The target is a MarR family winged helix-turn-helix transcriptional regulator from Oscillospiraceae. The binding site is mostly helical and centres on a long helix near the N-terminus, which presents a mixture of charged, aromatic and aliphatic side chains.

Target sequence: MADNRKKNILRYSKYIHLKIECEINTMLAGKGITAAQSHVLMYIMEHNGEPVFSTAIHHDLNISRATVSGLIKKLRAGGYLSYEGSDDDERHKKIIATEKAYTLQQDICDCLKKIETMAFRNFTDQELDEMERLQKKMIDNTI

The starting design is a 73-residue minibinder that meets this site mainly through its second and third helices.

Starting sequence: MKKFSPDDDPRDVLRYLLRELEAVAAAGDDKDAVIDLFIESYERYSDYRVENPDDAEANSLKQQAKQTADDAL

Folding the sequences together gives this model.
């Protein structure tokens, strides 16, 4: 009986993650960007105009190098990212957010806030504290 | 439940999964199956769209799966 709870917790975590991604994609469809693209944009914009290497994106967002390359390509084609620097080495290409990307920043923040409100509707402060503690415990276990 | 192979047409798989999800949702007695079918539907859609980002039918099937699961849960 207890073993079904562990499987259910993992299954629910996966469902919640995918459902949230689907909701973000739906809300941002009118802006022409995907949830994955918005994640990369917000990461870069949090660096306050400092250039970001693609290797940092791969490492810090825990997504494959191929996925990072594809996301950057699409975001550059849309005018949201550009390369800076004189180095031709692909590993040293610096990525910055354009002014166009900053025009979306508030929309993405508003989208993420709506997701938080939806996902934690009817949670008490005690439930939030306990969930955060338990998720950190799972992270420590290297699941 | 139908087994799928790598040779199956990805859109046919998405259509089949949506019909299964609709049937389970309409029966109303197995929310865990609704969850599992949504997970599989979205994962297969996500893989398919990597090479087929402009396929309107696949996007419609994904939206229908999302709505069906929302209504059932």
């Amino acid at each position: 009986m207890a073993d079904n709870r562990k499987k259910n917790i993992l299954r629910y975590s996966k469902y919640i993650h995918l459902k949230i991604e689907c909701e973000i994609n739906t809300m941002l469809a009118g802006k022409g960007i995907t949830a994955a693209q918005s994640h990369v944009l917000m990461y870069i914009m949090e660096h306050n105009g400092e250039p970001v290497f693609s290797t940092a994106i791969h490492h810090d967002l825990n997504i494959s190098r191929a996925t990072v390359s594809g996301l950057i390509k699409k975001l550059r084609a849309g005018g949201y990212l550009s390369y800076e620097g004189s180095d031709d080495d692909e590993r040293h290409k610096k990525i910055i957010a354009t002014e166009k990307a900053y025009t979306l920043q508030q929309d993405i923040c508003d989208c993420l806030k709506k997701i938080e409100t939806m996902a934690f509707r009817n949670f008490t402060d005690q439930e939030l504290d306990e969930m955060e503690r338990l998720q950190k415990k799972m992270i420590d276990n290297t699941i | 439940m139908k087994k799928f192979s790598p040779d199956d047409d990805p859109r046919d798989v998405l259509r089949y999964l949506l019909r299964e999800l609709e049937a389970v949702a309409a029966a109303g007695d197995d929310k865990d199956a609704v969850i599992d079918l949504f997970i599989e539907s979205y994962e297969r859609y996500s893989d398919y769209r990597v090479e087929n980002p402009d396929d309107a039918e696949a996007n419609s099937l994904k939206q229908q799966a999302k709505q069906t699961a929302d209504d059932a849960l």

Every structure and outcome described here is computed, and none rests on a binding measurement. Each mutant carries one replacement and is compared with the parent sequence, meaning the best design up to that point.

## Alanine 69 to arginine

Ala69, in helix 3 of the binder, only grazes the target's Tyr15. Replacing it with arginine is predicted to impair binding, so alanine stays. The mutant cannot be placed on the target with confidence, which leaves its contacts unknown. A long, charged side chain may simply not fit where a methyl group sat.

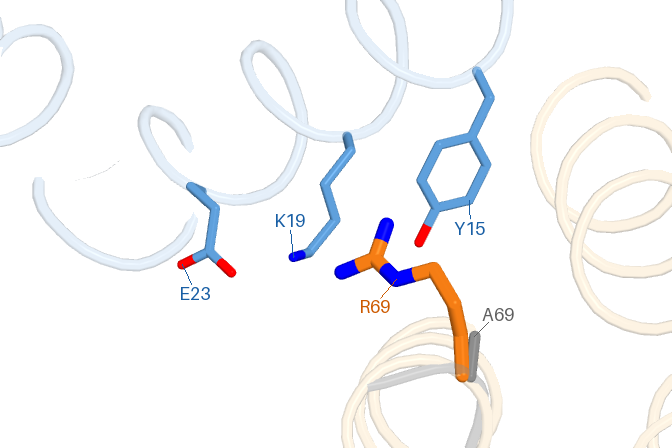
Alanine 69 (gray) to arginine (orange), with the mutant laid onto the parent's pose and target Tyr15, Lys19 and Glu23 in blue. Here and below, any dashes link polar atoms that lie close in one sampled model; the text goes by what most predictions agree on, which may be fewer bonds.

## Lysine 66 to asparagine

In the same helix, Lys66 lies against target Lys19, Cys22 and Glu23 and forms a salt bridge with the glutamate. Asparagine here is predicted to be harmless but no better, and the parent sequence is kept. Asn66 still touches Lys19 and Cys22, and its hydrogen bonds to Lys19 and Glu23 may make up for the lost charge pair.

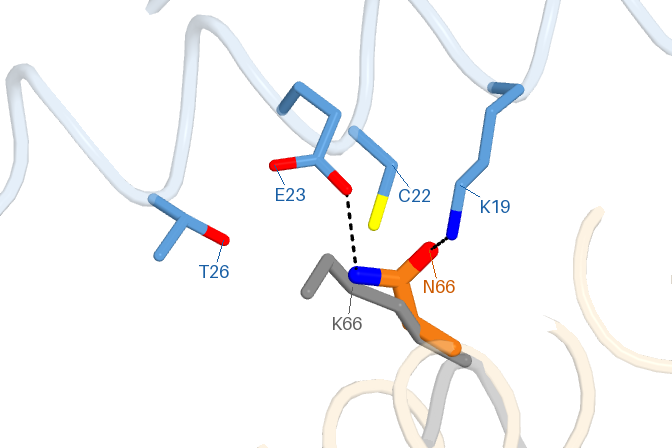
Lysine 66 to asparagine, beside target Lys19, Cys22, Glu23 and Thr26.

## Asparagine 52 to histidine

Asn52 sits in a binder loop and has no lasting contact with the target. The histidine mutant is expected to bind about as well and is not carried forward. Histidine finds no partner either, which probably explains the indifference.

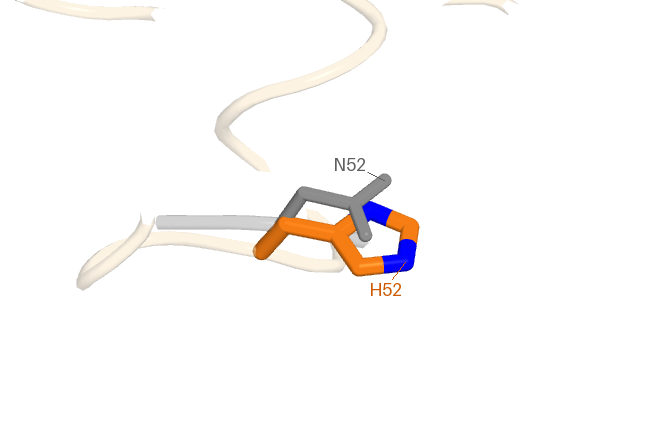
Asparagine 52 to histidine, with no target residue near enough to show.

## Aspartate 32 to asparagine

Asp32, in binder helix 2, forms a salt bridge with target Arg11 and a hydrogen bond with Tyr12. Exchanging its carboxylate for an amide is predicted to improve binding greatly, and this mutant becomes the parent sequence.

Asn32 gives up both interactions, still rests against Arg11, and hydrogen bonds to target Asn8. An amide can donate as well as accept hydrogen bonds, which may suit this spot better. A salt bridge is evidently not always the best use of a position.

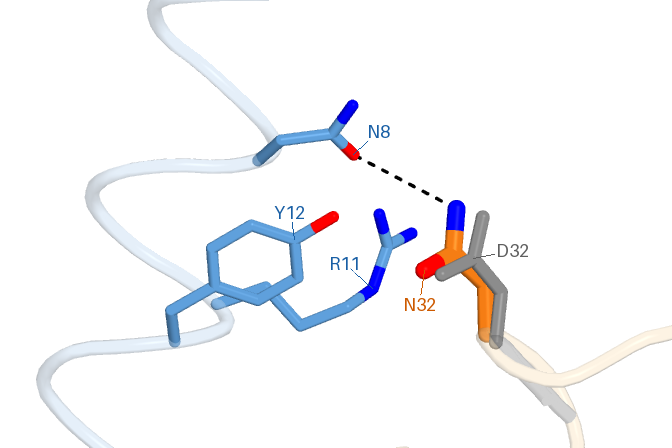
Aspartate 32 to asparagine, with target Asn8, Arg11 and Tyr12.

## Lysine 62 to methionine

Lys62, in binder helix 3, makes only glancing contact with target Cys22 and Thr26. The methionine mutant is expected to be a stronger binder, and the replacement is carried forward.

Met62 has no steady contact with the target. Elsewhere, however, binder Phe38 now meets target Leu18 and Cys22, and binder Arg49 hydrogen bonds to target Asn25. The benefit therefore seems indirect, perhaps coming from a closer seating of helix 2.

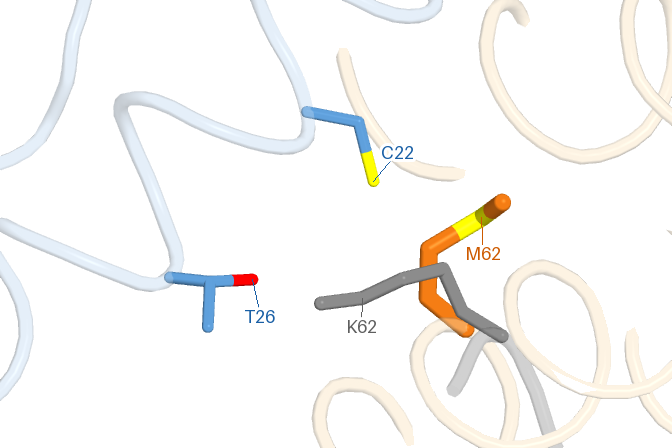
Lysine 62 to methionine, near target Cys22 and Thr26.

## Aspartate 70 to tryptophan

Asp70, in binder helix 3, pairs with target Lys19 but also lies near the like charge of Glu23. Tryptophan in its place is predicted to be very harmful and is rejected.

The indole leans on Lys19 without offering it a countercharge. Binder Asp36, Phe38 and Tyr42 also lose contacts, suggesting that the bulky ring disturbs the wider interface. These costs apparently outweigh any relief from repulsion.

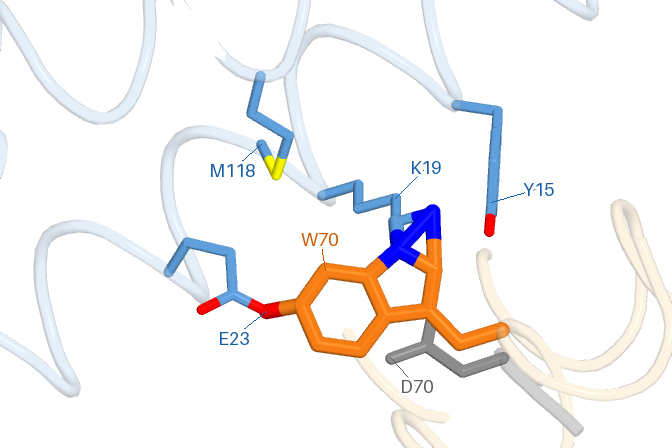
Aspartate 70 to tryptophan, with target Tyr15, Lys19, Glu23 and Met118.

## Glutamine 63 to threonine

Gln63 reaches from binder helix 3 to hydrogen bond with target Thr26. Threonine is predicted to leave binding about unchanged, and glutamine is retained. The shorter side chain loses that bond, and binder Arg49 loses its contact with target Thr34, so neither interaction appears to contribute much.

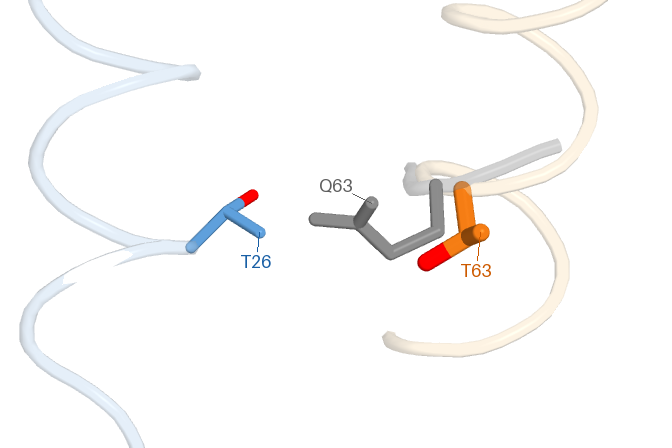
Glutamine 63 to threonine, beside target Thr26.

## Alanine 56 to glutamate

Ala56 belongs to binder helix 3 but does not engage the target. Its replacement by glutamate is predicted to be harmless, with no gain to justify keeping it. Glu56 also makes no steady contact, so the added charge probably lies too far away to matter.

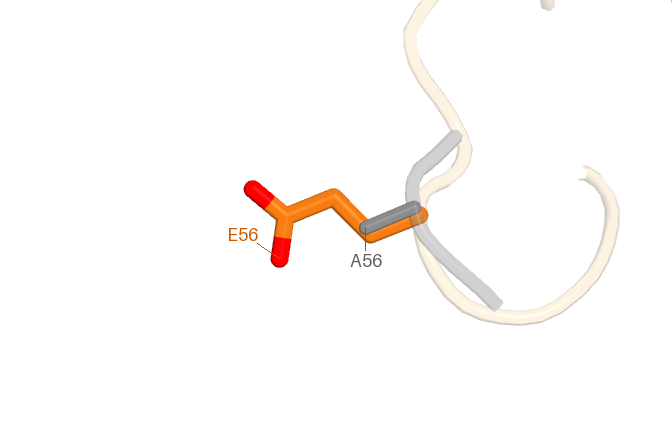
Alanine 56 to glutamate, with no target residue close enough to draw.

## Valine 24 to alanine

Val24 lies in binder helix 1 and has no regular partner on the target. The alanine mutant is expected to be neither stronger nor weaker, and the parent sequence stands. Ala24 likewise stays out of the interface. Binder Val50 picks up contacts with target Gly70 and Leu71, but they bring no evident advantage.

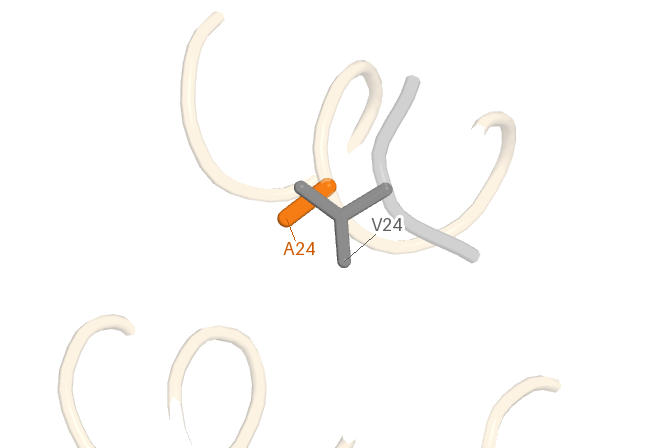
Valine 24 to alanine, too far from the target for any of its residues to appear.

## Tyrosine 42 to serine

Tyr42, in binder helix 2, lies against target Leu18, Glu21 and Cys22 and hydrogen bonds to Glu21 and Asn25. Shortening it to serine is predicted to impair binding, so tyrosine remains.

Ser42 touches only Leu18. Serine has a hydroxyl too, but presumably lacks the reach to deliver it to the same partners, and it covers far less surface. Some contacts are gained elsewhere and others lost, without making up the difference.

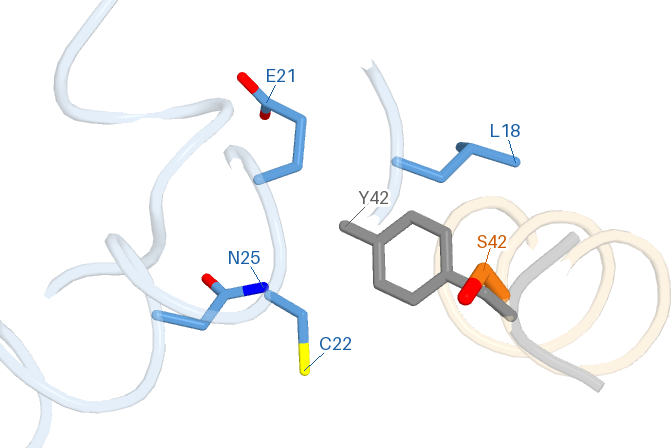
Tyrosine 42 to serine, with target Leu18, Glu21, Cys22 and Asn25.

## Asparagine 32 to tryptophan

The binder's Asn32 hydrogen bonds to target Asn8 and rests against Arg11. With tryptophan here, the design is expected to be a much weaker binder and is set aside.

Trp32 touches Asn8, Arg11 and Tyr12 but makes no hydrogen bond. Binder Ile35 and Asp36 lose their packing against Arg11, and binder Lys66 loses a hydrogen bond to target Thr26. The large ring probably makes its own contacts at its neighbours' expense.

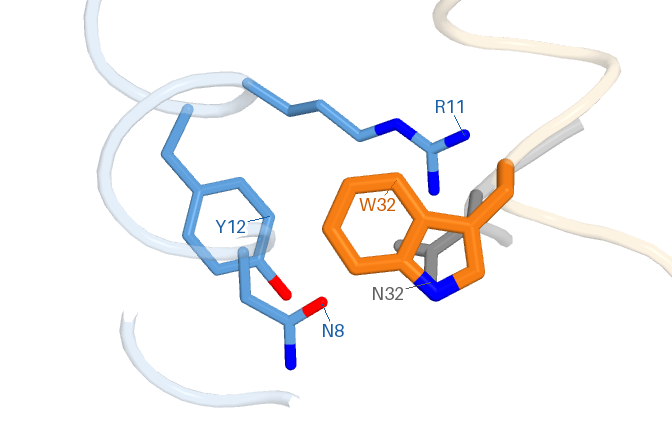
Asparagine 32 to tryptophan, among target Asn8, Arg11 and Tyr12.

## Glutamine 63 to alanine

This mutant trims the binder's Gln63, the hydrogen bond partner of target Thr26, to a methyl group. The replacement is predicted to be harmless, though it is not adopted. Ala63 has no steady target contact. Together with the threonine result, this suggests the bond is dispensable, perhaps because water can serve Thr26 equally well.

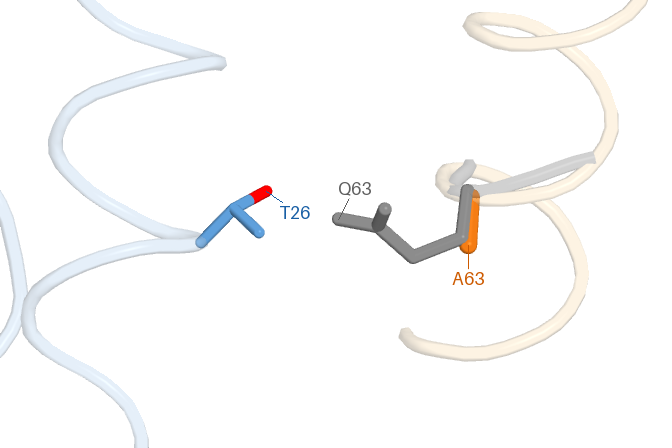
Glutamine 63 to alanine, next to target Thr26.

## Leucine 73 to arginine

Leu73, the binder's C-terminal residue, nestles against target Tyr15. Arginine is predicted to be harmful, and leucine is kept. Arg73 makes no lasting contact, while binder Lys66 loses its packing with target Lys19 and its bond to Thr26. The charged side chain likely prefers solvent and leaves the tyrosine ring less covered.

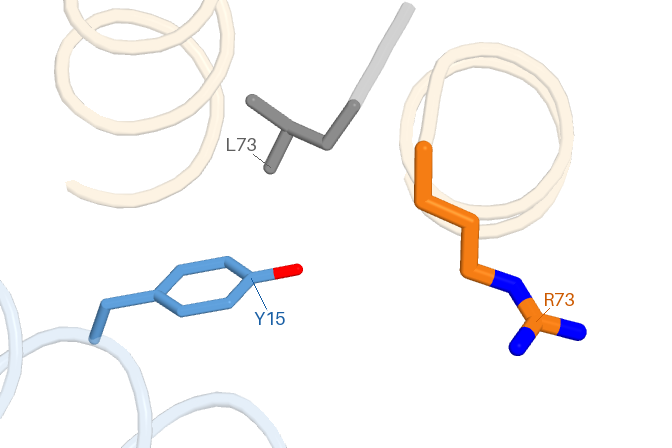
Leucine 73 to arginine, beside target Tyr15.

## Proline 53 to aspartate

Pro53, in the loop after binder helix 2, touches target Lys74. Replacing it with aspartate is predicted to be helpful, and the mutant becomes the new parent sequence.

Asp53 keeps that contact and adds a salt bridge to Lys74, a hydrogen bond to target Gln37 and packing against Thr34. Binder Val50 also gains contact with target Gly70. The carboxylate probably anchors the loop by satisfying polar groups that the proline ring could not.

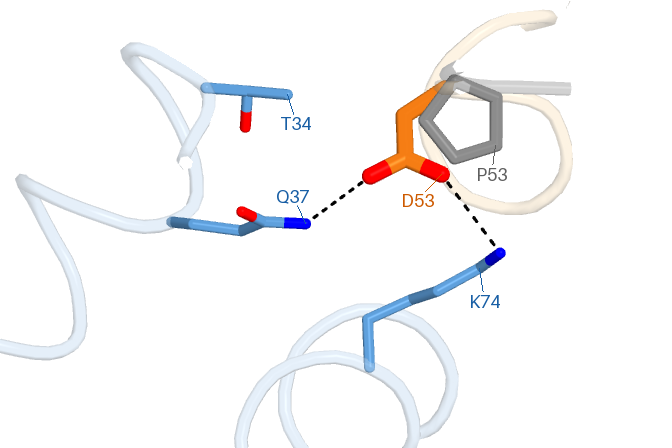
Proline 53 to aspartate, with target Thr34, Gln37 and Lys74.

## Tyrosine 42 to arginine

The binder's Tyr42 still covers target Leu18, Glu21 and Cys22 while bonding to Glu21 and Asn25. Arginine in this position is predicted to impair binding severely and is not kept.

Arg42 touches Leu18 and Cys22 and forms a salt bridge with Glu21, but the bond to Asn25 disappears. Binder Arg49 loses its own bond to Asn25, and binder Glu43 and Gln63 lose contacts with Leu18 and Thr26. As with serine, the likely lesson is that this surface suits a rigid ring tipped with a hydroxyl.

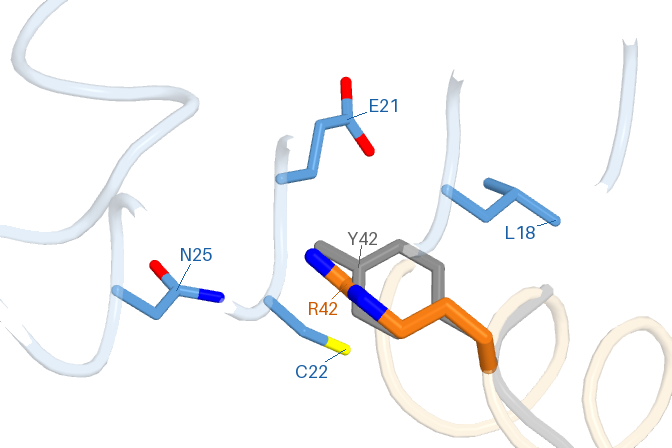
Tyrosine 42 to arginine, facing target Leu18, Glu21, Cys22 and Asn25.

## Aspartate 36 to asparagine

Asp36, in binder helix 2, lies against target Arg11 and forms a salt bridge with it. The asparagine mutant is expected to be a weaker binder, so aspartate stays.

Asn36 makes only a hydrogen bond to Arg11, and binder Tyr42 loses its bond to target Glu21. The same exchange was favourable at position 32, one helical turn away. Here it probably costs Arg11 its remaining charge partner on the binder.

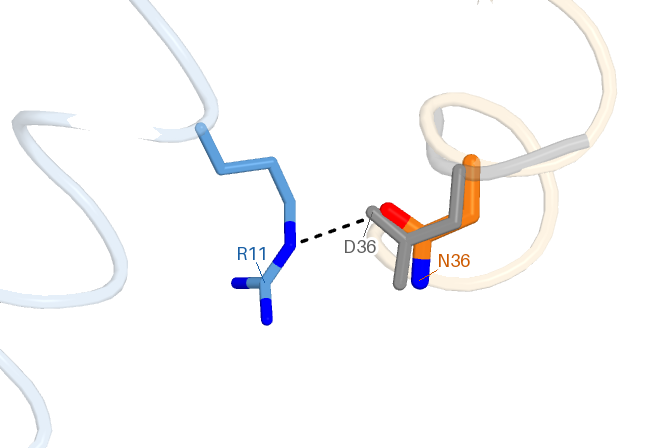
Aspartate 36 to asparagine, beside target Arg11.

## Asparagine 32 to phenylalanine

Phenylalanine now takes the place of the binder's Asn32, which bonds to target Asn8 and touches Arg11. The replacement is predicted to be harmful, and the parent sequence is unchanged.

Like tryptophan, Phe32 contacts Asn8, Arg11 and Tyr12 without a hydrogen bond. Packing is also lost between binder Asp36 and Arg11, and between binder Asp53 and target Lys74. The variants at position 32 together point to a preference for a small, neutral, polar side chain.

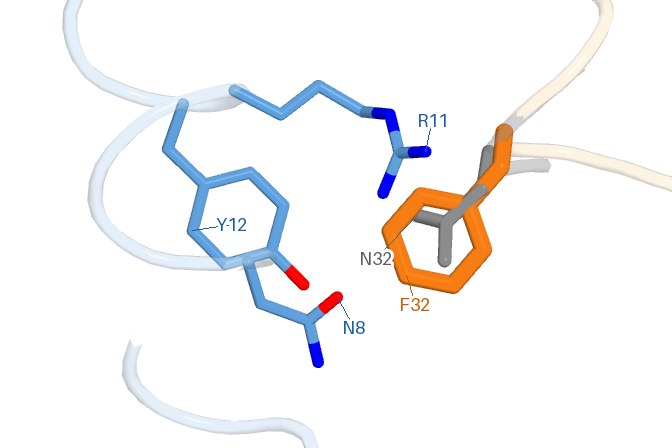
Asparagine 32 to phenylalanine, with target Asn8, Arg11 and Tyr12.

## Valine 50 to isoleucine

Val50, near the end of binder helix 2, sits against target Thr67, Gly70 and Leu71. Isoleucine is predicted to make little difference to binding, and valine is retained. Ile50 meets the same residues, so the patch seems to accept an extra carbon without rewarding it.

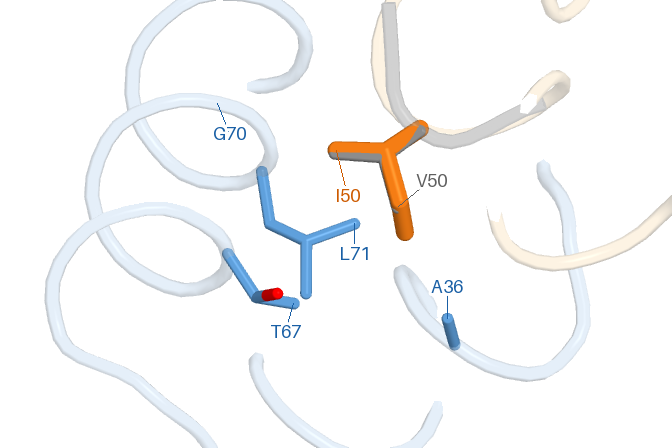
Valine 50 to isoleucine, near target Ala36, Thr67, Gly70 and Leu71.

## Phenylalanine 38 to proline

Phe38, within binder helix 2, fits against target Tyr15, Leu18, Lys19 and Cys22. The proline mutant is expected to be a far weaker binder and is discarded.

Pro38 reaches only Tyr15. Although some contacts appear around target Arg11 and Tyr15, binder Asn32 and Tyr42 lose their bonds to Asn8 and Asn25, and binder Glu43 leaves Leu18. Proline lacks the backbone NH that a helix needs, so distortion probably compounds the loss of the aromatic ring.

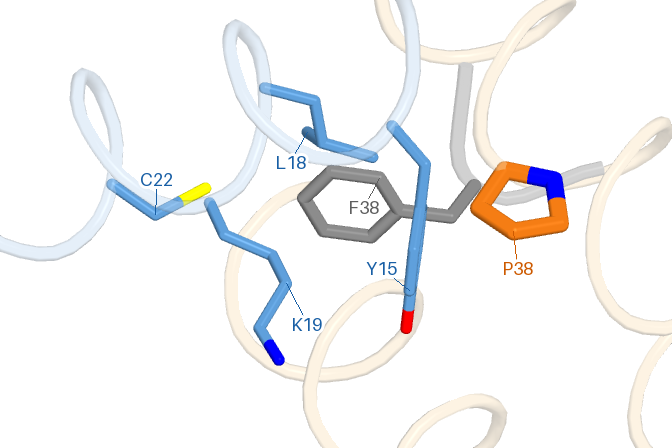
Phenylalanine 38 to proline, with target Tyr15, Leu18, Lys19 and Cys22.

## The resulting design

The best design of the series combines aspartate 32 to asparagine, lysine 62 to methionine and proline 53 to aspartate. It is expected to be a much stronger binder than the starting design, and its interface is modelled with confidence.

Final sequence: MKKFSPDDDPRDVLRYLLRELEAVAAAGDDKNAVIDLFIESYERYSDYRVENDDDAEANSLMQQAKQTADDAL

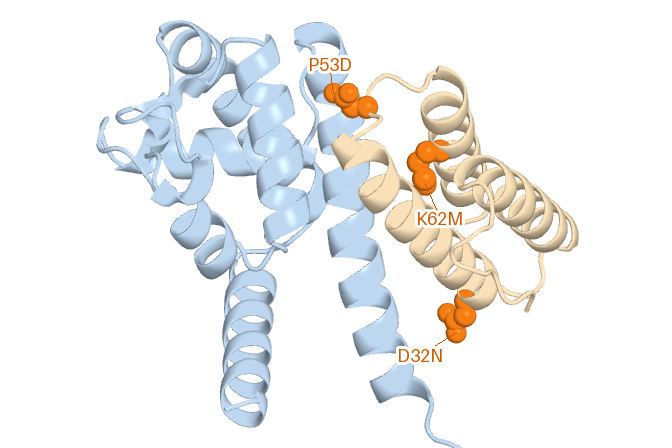
The whole final complex, with the target in pale blue, the binder in pale orange and the side chains that differ from the start as orange spheres.

Against this target, the predictions favour an unbroken helix 2 with aromatic side chains at its centre. Binder Phe38 and Tyr42 cover the surface around target Leu18 and Cys22, and the tyrosine also bonds to Glu21 and Asn25. Binder Ile35 and Ile39, which were not varied, join Leu73 in nonpolar packing around target Tyr15.

Around this core, the predictions favour acidic side chains at binder positions 36, 53 and 70, opposite target Arg11, Lys74 and Lys19 respectively. Position 32 does best with a small neutral amide that can bond to target Asn8, and position 62 does better with methionine than lysine, apparently indirectly. Binder positions 24, 50, 52, 56, 63 and 66 tolerate the replacements tried.

The changes predicted to weaken binding, and so best avoided, are aromatic rings at 32, loss of the charge at 36, proline at 38, serine or arginine at 42, tryptophan at 70, and arginine at 69 or 73, beside the target's Tyr15.